The target is a carrier domain-containing protein from Actinomycetes, possibly just one domain of it.

Target sequence: MDAHLSPNDLAALISRCTGVTVTGEQVTDSDRTFDDLGVDSLGLMGVLAELQRNHGMSRDVDMQPDQSPLELLNLVSGRA

Starting nanobody, numbered sequentially along the chain: ELQLVESGGGLVQAGGSLTVSCAASGFTLSDAVAGWSRQAPGKERELVAAIVTEDWTYYADTVKGRFTISRDNAKNTLYLQMNSLKPEDTAMYYCAALAPDGNNPLGRHKTYWGQGTQVTVSG

In silico complex, binder last:
């Protein structure tokens, strides 16, 4: 993953892909899961597909609705 | 007007096969993340299969090797071929798609659901 993605960028992407309004503050909240936000499994897959297409995320990423957007942000940001 | 219409459900004996179909209108199915969920009485709705990208097809572990999702772009129709059916597969099967919300000027997506088609596996 080569592009730097901010919490606000991810929030906007989730909001656009799923129709659930999500803020950058909610993305940075480590206790908040996709389930807590109201993002269903198909919506989450839409977000992952967009990240693969536009941000170089690996196809092998396993993300479940009981995980957090912060975990996803860390995976996409390429913290190496 | 976005619509998803399921058909092909019915009663089938354990070990049998059945194909359910979902005709989409109001959007291009090949542009959407689309799939099948099922819900048995008293259970939560479960995503069973989805075409996520042209290179990524999802199946739940409970159906891998038995179910095949496919799409006919010319007919704008999604299919679920179900083989080796078990009584545990009995559920209402719903077609779902992430597609643009026509009422949102920024083109936000939302999940659209069909009314469902009942699959009952006896035996």
């Amino acid at each position: 993953m080569d592009a730097h993605l901010s919490p606000n960028d991810l929030a906007a992407l989730i909001s656009r892909c799923t129709g659930v309004t999500v803020t950058g503050e909610q993305v940075t909240d480590s206790d908040r899961t996709f389930d807590d936000l109201g993002v269903d499994s198909l919506g989450l897959m839409g977000v992952l597909a967009e990240l693969q297409r536009n941000h170089g995320m690996s196809r092998d990423v396993d993300m479940q609705p009981d995980q957090s957007p912060l975990e996803l942000l860390n995976l996409v940001s390429g913290r190496a | 007007e976005l619509q998803l219409v399921e058909s092909g459900g019915g009663l089938v004996q354990a070990g049998g096969s059945l194909t359910v179909s979902c005709a989409a209108s109001g959007f291009t199915l090949s542009d959407a993340v689309a799939g099948w969920s099922r819900q048995a009485p008293g259970k939560e709705r479960e995503l069973v299969a989805a075409i996520v990208t042209e290179d990524w097809t999802y199946y739940a572990d409970t159906v891998k090797g038995r179910f095949t999702i496919s799409r006919d772009n010319a007919k704008n129709t999604l299919y679920l071929q179900m083989n080796s059916l078990k009584p545990e597969d009995t559920a209402m099967y719903y077609c779902a798609a992430l597609a643009p919300d026509g009422n949102n000027p920024l083109g936000r997506h939302k999940t659209y659901w069909g009314q469902g088609t009942q699959v009952t596996v006896s035996g």

Every structure and binding outcome here comes from computation, and none has been measured.

Variant H109Y, modelled against the target, shows essentially no change in affinity. In the starting design, our first baseline, His109 of CDR3 rests against the target's Cys17 and forms backbone-to-backbone hydrogen bonds with its Arg16 and Gly19. Tyrosine keeps all of this, probably because main-chain bonds need no particular side chain and either ring can supply the packing. The baseline keeps histidine.

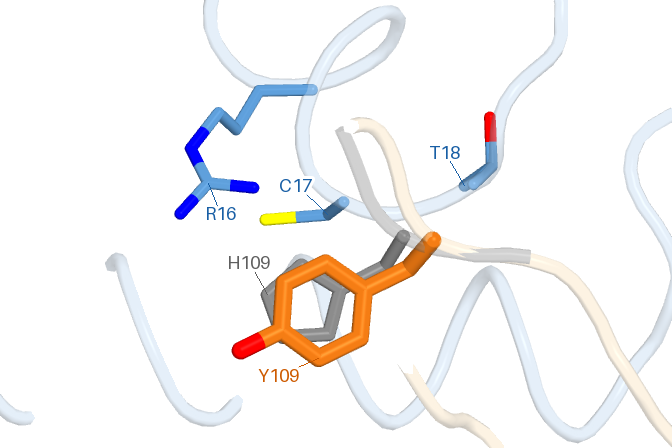
H109Y, with the old side chain in gray, the new one in orange, and target residues Arg16, Cys17 and Thr18 in blue. Only one of the repeated predictions is pictured each time, with dashes for its possible hydrogen bonds; the description keeps to bonds found in a majority of the models.

Grafting A97W, L98F and T111V onto the baseline is predicted to loosen its grip sharply. In the baseline's CDR3, Ala97 grazes the target's Leu42, Leu98 sits against its Gly43, and Thr111 hydrogen-bonds to its Asp40. The variant has no reliable bound pose. Two larger rings may crowd the target helix, and valine lacks threonine's bonding hydroxyl, but these effects cannot be separated.

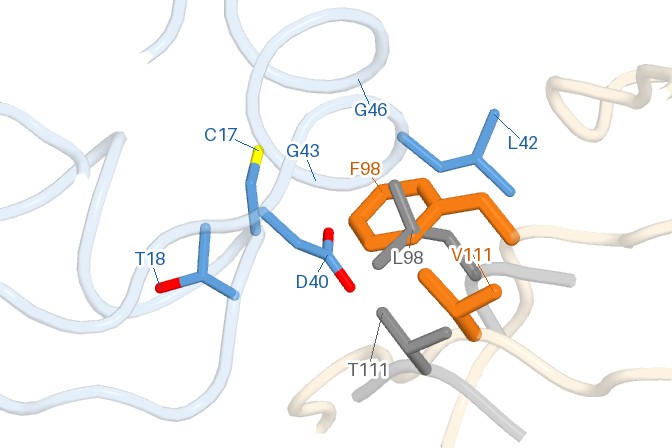
L98F and T111V near target residues Asp40, Leu42 and Gly43.

Against the target, the L98Q variant is predicted to perform worse than the baseline. The binder's Leu98 covers target Gly43, where the absence of a side chain leaves the helix surface open to close packing. With glutamine, the binder can no longer be placed with confidence. A polar amide is costly to take out of water, so this spot likely prefers a nonpolar cover.

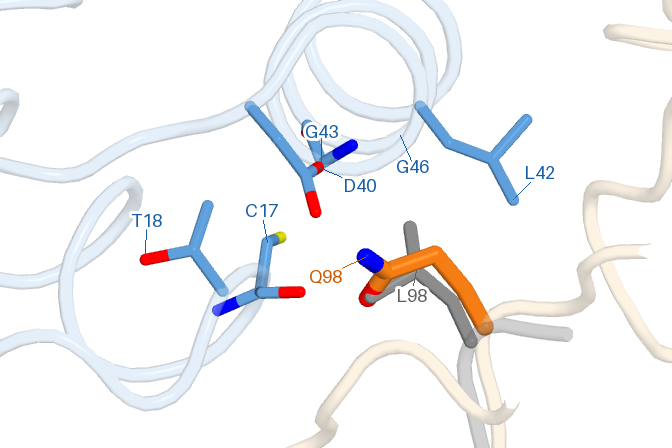
L98Q beside target residues Asp40, Leu42, Gly43 and Gly46.

As a result of N103D, predicted affinity holds about level. Asn103 lies in the binder's CDR3, but neither it nor the aspartate makes lasting contact with the target. The new negative charge seems to have nothing to act on, and the baseline stays as it is.

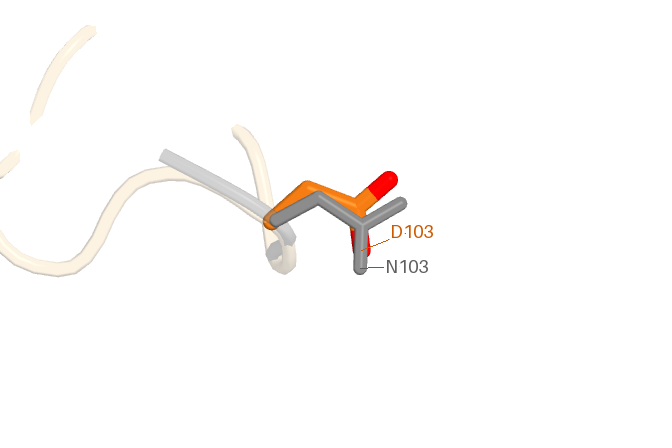
N103D, with no target residue near enough to be drawn.

With V33W, W56H and R108H, the binder is expected to bind far less tightly. Val33 in CDR1 normally meets target Leu42, and Trp56 in CDR2 meets target Leu48. Arg108 in CDR3 lies along the target's Ser15 and Arg16 and hydrogen-bonds to its Thr21. With all three loops altered, no dependable complex emerges. Added bulk at 33, a smaller ring at 56 and shorter reach at 108 could each contribute.

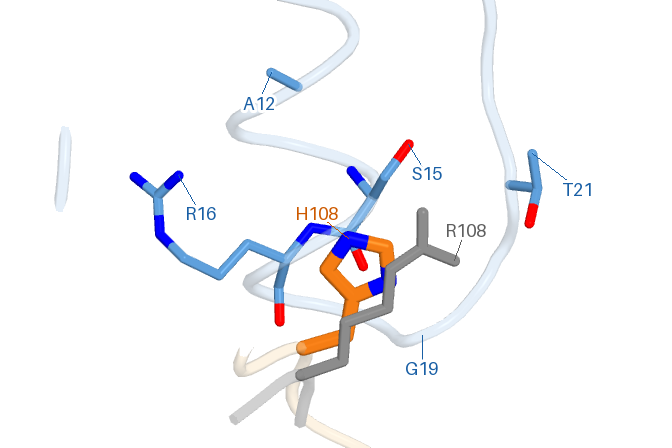
R108H, overlaid on the baseline pose, with target residues Ser15, Arg16 and Thr21.

Variant V33T, W56P and L98I, modelled against the target, shows a large loss in affinity. The original side chains touch the target's Leu42, Leu48 and Gly43, respectively, and where their replacements sit is uncertain. Threonine brings a hydroxyl to a greasy contact, proline removes a broad ring and constrains the backbone, and isoleucine branches closer to the main chain than leucine. Any of these might spoil the fit.

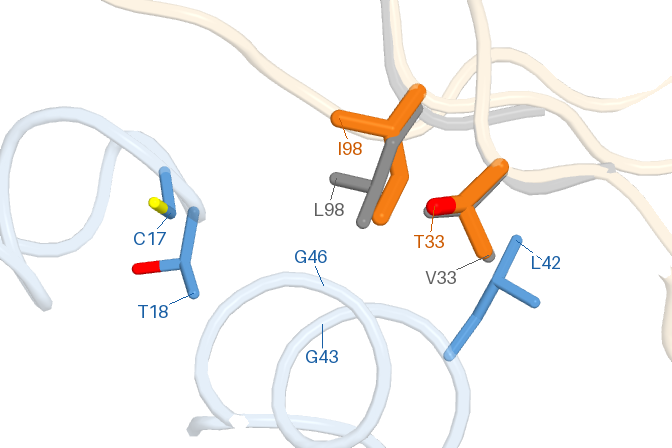
L98I and V33T, overlaid on the baseline pose, with target residues Leu42, Gly43 and Gly46.

Grafting A34V onto the baseline improves its predicted grip. This CDR1 residue only brushes the target's Leu42, as alanine or as valine, so the contacts do not explain the gain. The larger side chain may fill space within the nanobody and steady the loop. The A34V variant becomes the baseline.

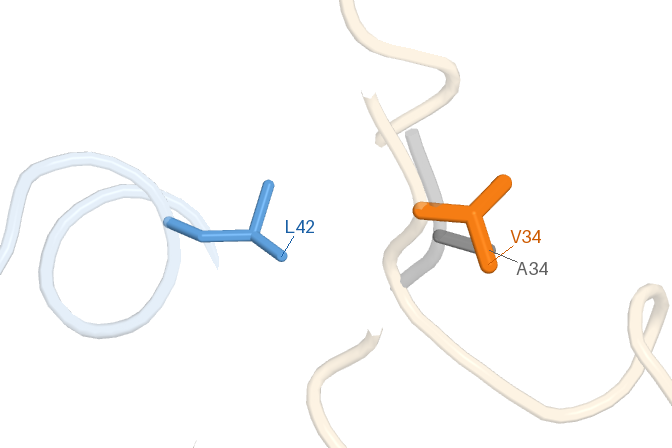
A34V near the target's Leu42.

Against the target, the variant with D31G, V52I and G102P is predicted to outperform the baseline. In CDR2, Val52 touches target Met45, while the slightly longer Ile52 reaches both Met45 and Ala49. Elsewhere, the binder's Val33 gains contact with target Met45, its Thr111 with target Leu42, and its Trp56 hydrogen-bonds to the backbone of target Arg59.

Binder positions 31 in CDR1 and 102 in CDR3 have no persistent target contact before or after, though glycine's flexibility and proline's stiffness could reshape their loops. Fuller nonpolar packing is a plausible explanation, but no single mutation can take the credit. All three join the baseline.

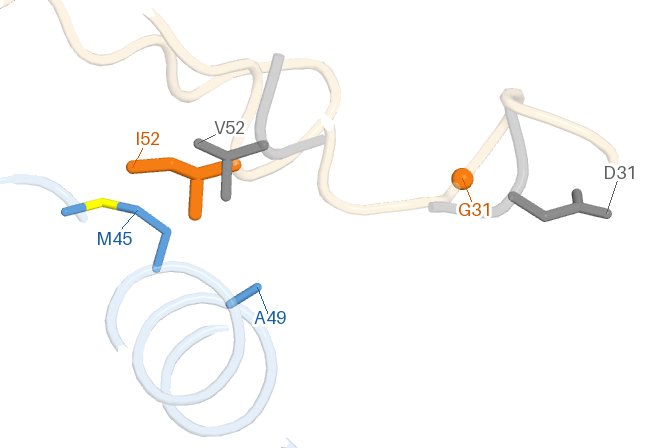
V52I and D31G, with target residues Met45 and Ala49.

As a result of D55E, W56E and L98Y, predicted affinity drops steeply. In the current baseline's CDR2, Asp55 makes a backbone hydrogen bond to target Arg59, and Trp56 spreads across the target's Leu48, Gln52, Met57 and Arg59. A charged glutamate is an unlikely substitute for that flat ring, and tyrosine at 98 may be too large for the space over target Gly43. These remain inferences, since the variant finds no convincing placement.

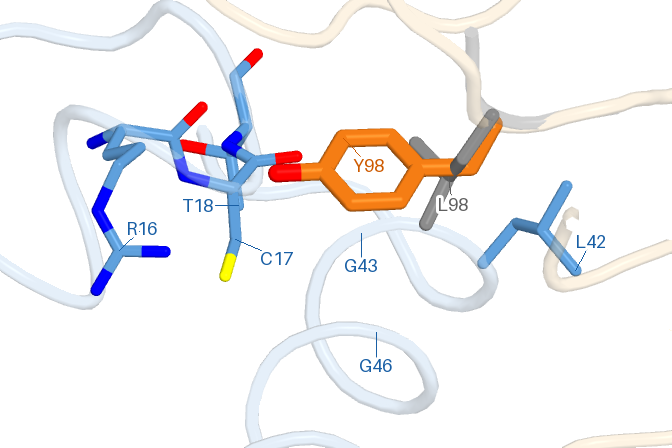
L98Y, overlaid on the baseline pose, with target residues Cys17, Leu42 and Gly43.

With G35F, Y58R and T111N, the binder is expected to bind much less tightly. Gly35 in CDR1 sits at the fringe of target Leu42, Tyr58 in CDR2 leans on target Met45, and Thr111 both bonds to target Asp40 and touches that same Leu42. The variant's contacts cannot be trusted. It puts a ring where there was no side chain, swaps another ring for a charge and loses threonine's methyl group, leaving the cause unresolved.

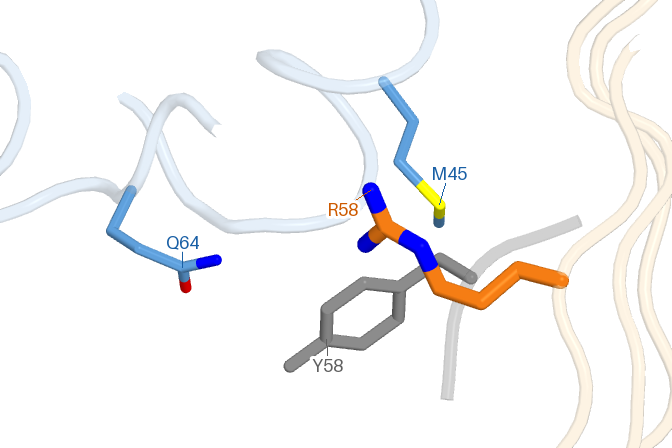
Y58R beside target residues Met45 and Gln64.

Variant I52Y, modelled against the target, shows a heavy loss in affinity. The binder's Ile52 nestles against Met45 and Ala49, one turn apart on the target helix, whereas tyrosine yields no well-defined complex. Because this mutation stands alone, the loss belongs to it. The space probably suits a compact aliphatic group better than a long, rigid ring with a polar tip.

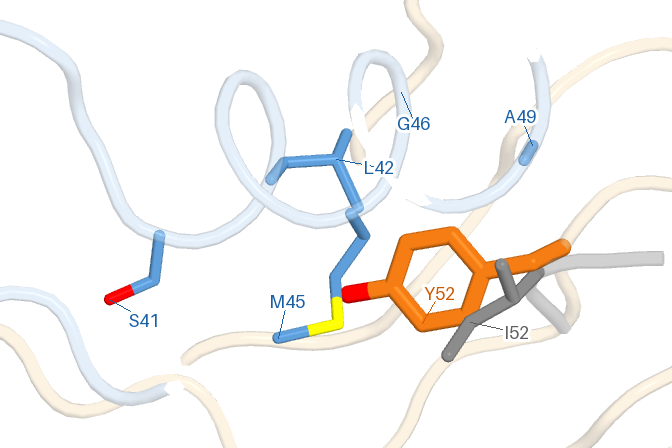
I52Y, overlaid on the baseline pose, with target residues Met45, Gly46 and Ala49.

Grafting V33W onto the baseline greatly loosens its predicted grip. The binder's Val33 fits against the target's Leu42, Met45 and Gly46, and with tryptophan there is no credible docking. A valine that reaches a helical glycine is already close to the target's backbone, so a double ring likely has nowhere to go. V33W appeared earlier among other mutations, and here it is damaging by itself.

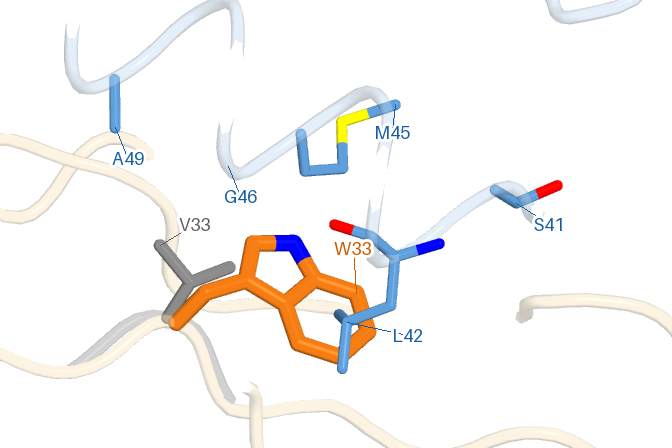
V33W, overlaid on the baseline pose, with target residues Leu42, Met45 and Gly46.

Against the target, the variant with G35R, A50T and T53V is predicted to perform far worse than the baseline. The binder's Gly35 and its CDR2 residue Ala50 both skim target Leu42, with Ala50 also near target Met45, while its Thr53 rests on target Ala49. No reliable pose remains. A light contact need not mean spare room, and arginine or threonine may crowd this nonpolar patch, although losing the Thr53 hydroxyl could matter too.

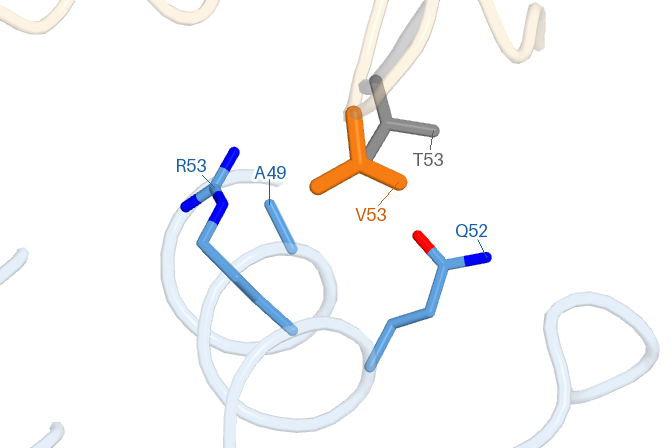
T53V, overlaid on the baseline pose, with target residues Ala49, Gln52 and Arg53.

As a result of I52R, Y58P and R108K, computed affinity falls a long way. The binder's Ile52 and Tyr58 both cover target Met45, and its Arg108 runs past the target's Ser15, Arg16 and Gly19 to bond with Thr21. The variant's orientation is uncertain. Arginine at 52 may bury a charge, proline may distort the CDR2 backbone, and lysine keeps the charge at 108 without arginine's hydrogen-bonding geometry.

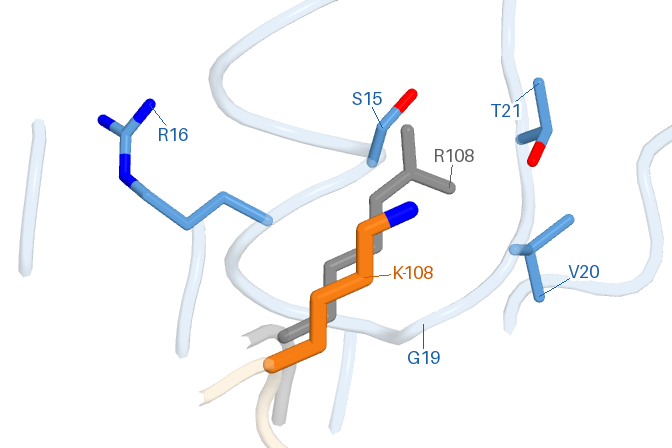
R108K beside target residues Ser15, Arg16, Gly19 and Thr21.

With V33F and G35M, the binder is expected to bind far more weakly. Both mutations enlarge CDR1 residues near target Leu42, where Val33 also contacts the target's Met45 and Gly46. The variant does not settle into a clear binding mode. Both new side chains are hydrophobic, so size is the likelier problem, in line with V33W, though neither mutation is tested alone.

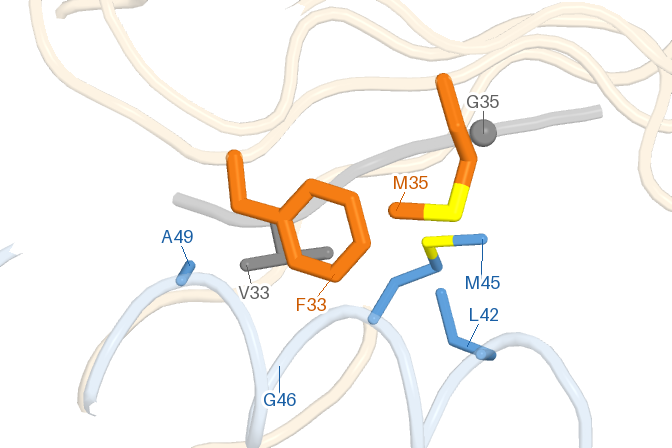
V33F and G35M with target residues Leu42, Met45, Gly46 and Ala49.

Variant V34M, T53Y and Y58H, modelled against the target, shows a loss in affinity. Locally, little looks amiss. The binder's Met34 grazes target Leu42 as valine did, its His58 retains the contact with target Met45, and its Tyr53 keeps target Ala49 while adding target Arg53. Even the binder's Trp56 picks up Ala49.

However, the binder's Asp55 and Trp56 lose their hydrogen bonds to target Arg59, and its Thr111 slips off target Leu42. Together the mutations may shift how the nanobody sits, at a cost the new packing does not repay.

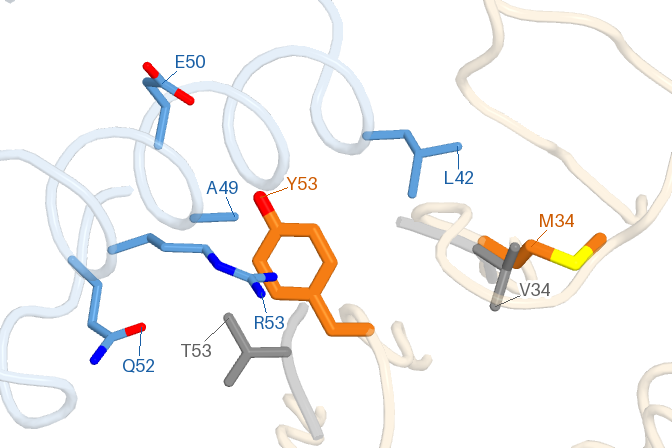
T53Y and V34M with target residues Leu42, Ala49 and Arg53.

Grafting W56D and H109D onto the baseline is predicted to weaken its grip severely. The binder's Trp56 spans the target patch of Leu48, Gln52, Met57 and Arg59, while its His109 lies against target Cys17 and pairs with the nearby backbone. With two short, charged aspartates, no trustworthy pose is found. Aspartate could still make main-chain bonds, so lost ring packing or the cost of burying charge seems the likelier cause.

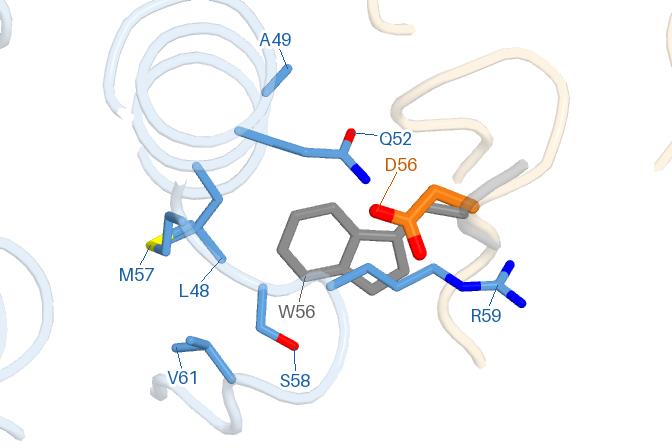
W56D, overlaid on the baseline pose, with target residues Leu48, Gln52, Met57 and Arg59.

Against the target, the variant with Y58F and K110H is predicted to perform worse than the baseline. The binder's Phe58 lacks tyrosine's hydroxyl but still meets target Met45. In CDR3, Lys110 only brushes target Thr18, and histidine brushes both Thr18 and Gly19. The neighboring binder residue, Thr111, loses its contact with target Leu42, which may contribute, but these small shifts do not clearly account for the loss.

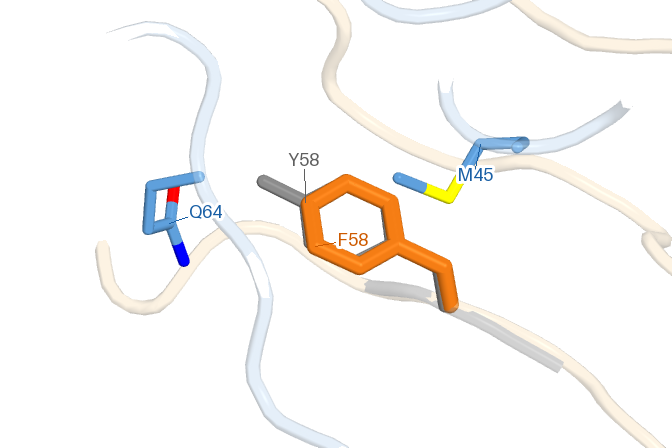
Y58F beside target residues Met45 and Gln64.

As a result of I52L and Y58R, predicted affinity increases. The binder's Arg58 trades tyrosine's packing against target Met45 for a salt bridge with target Asp62. Its Leu52 keeps Met45 covered but no longer reaches target Ala49, and its Trp56 loses the hydrogen bond to the backbone of target Arg59.

The new charge pair plausibly outweighs those losses, though neither mutation is isolated. Y58R also appeared in the much poorer variant with G35F and T111N, which suggests that its companions, or the residue at 52, made the difference. Both mutations are kept.

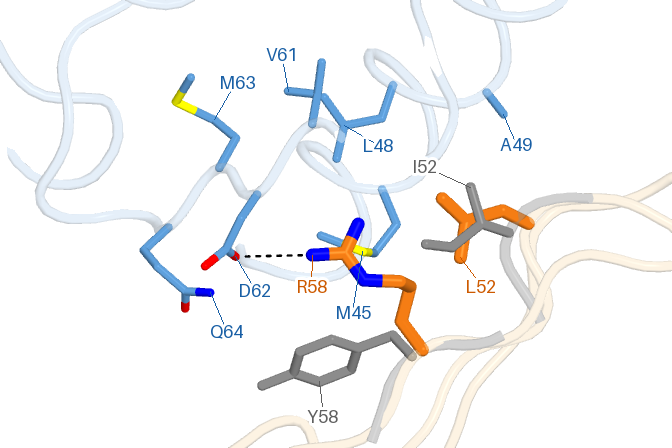
Y58R and I52L with target residues Met45, Ala49 and Asp62.

This variant is the best overall, differing from the start by D31G, A34V, V52L, Y58R and G102P. It is predicted to bind far better than the starting nanobody, with moderate confidence in the modelled interface.

Final sequence: ELQLVESGGGLVQAGGSLTVSCAASGFTLSGAVVGWSRQAPGKERELVAAILTEDWTRYADTVKGRFTISRDNAKNTLYLQMNSLKPEDTAMYYCAALAPDPNNPLGRHKTYWGQGTQVTVSG

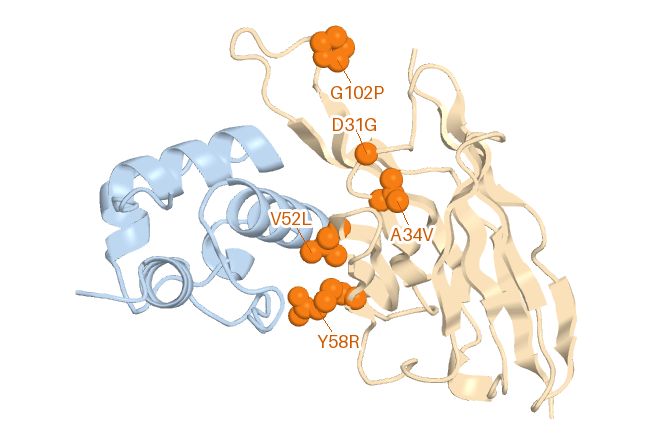
The whole final complex, with the target in pale blue, the binder in pale orange, and side chains that differ from the start as orange spheres.

The predictions favor a binder that covers the target's helical face around Leu42, Gly43, Met45 and Gly46 with modestly sized nonpolar side chains. On the nanobody, that means valine at 33, leucine or isoleucine at 52 and leucine at 98, alongside framework Leu47, which contacts the target's Ser41 and Met45. Valine is favored over alanine at 34, despite hardly reaching the target.

Around that core, the favored design has a broad aromatic Trp56 against the target's Leu48, Gln52 and Arg59, a backbone hydrogen bond from Asp55 to that same arginine, and a positive Arg58, introduced together with Leu52, facing target Asp62. In CDR3, Thr111 bonds to target Asp40 while touching target Leu42, and the long Arg108 reaches target Thr21. Binder position 109 pairs its backbone with the target's Arg16 and Gly19, and accepts histidine or tyrosine.

The clearest things to avoid are tryptophan at 33, tyrosine at 52 and glutamine at 98, each predicted to hurt on its own. Enlarging Gly35, putting a ring at 98, or replacing Trp56, Arg108 or Thr111 also looks unfavorable, though that evidence comes only from combined mutations. Overall, the predictions favor a snug aliphatic center, with charged and hydrogen-bonding groups placed where the target offers them a partner.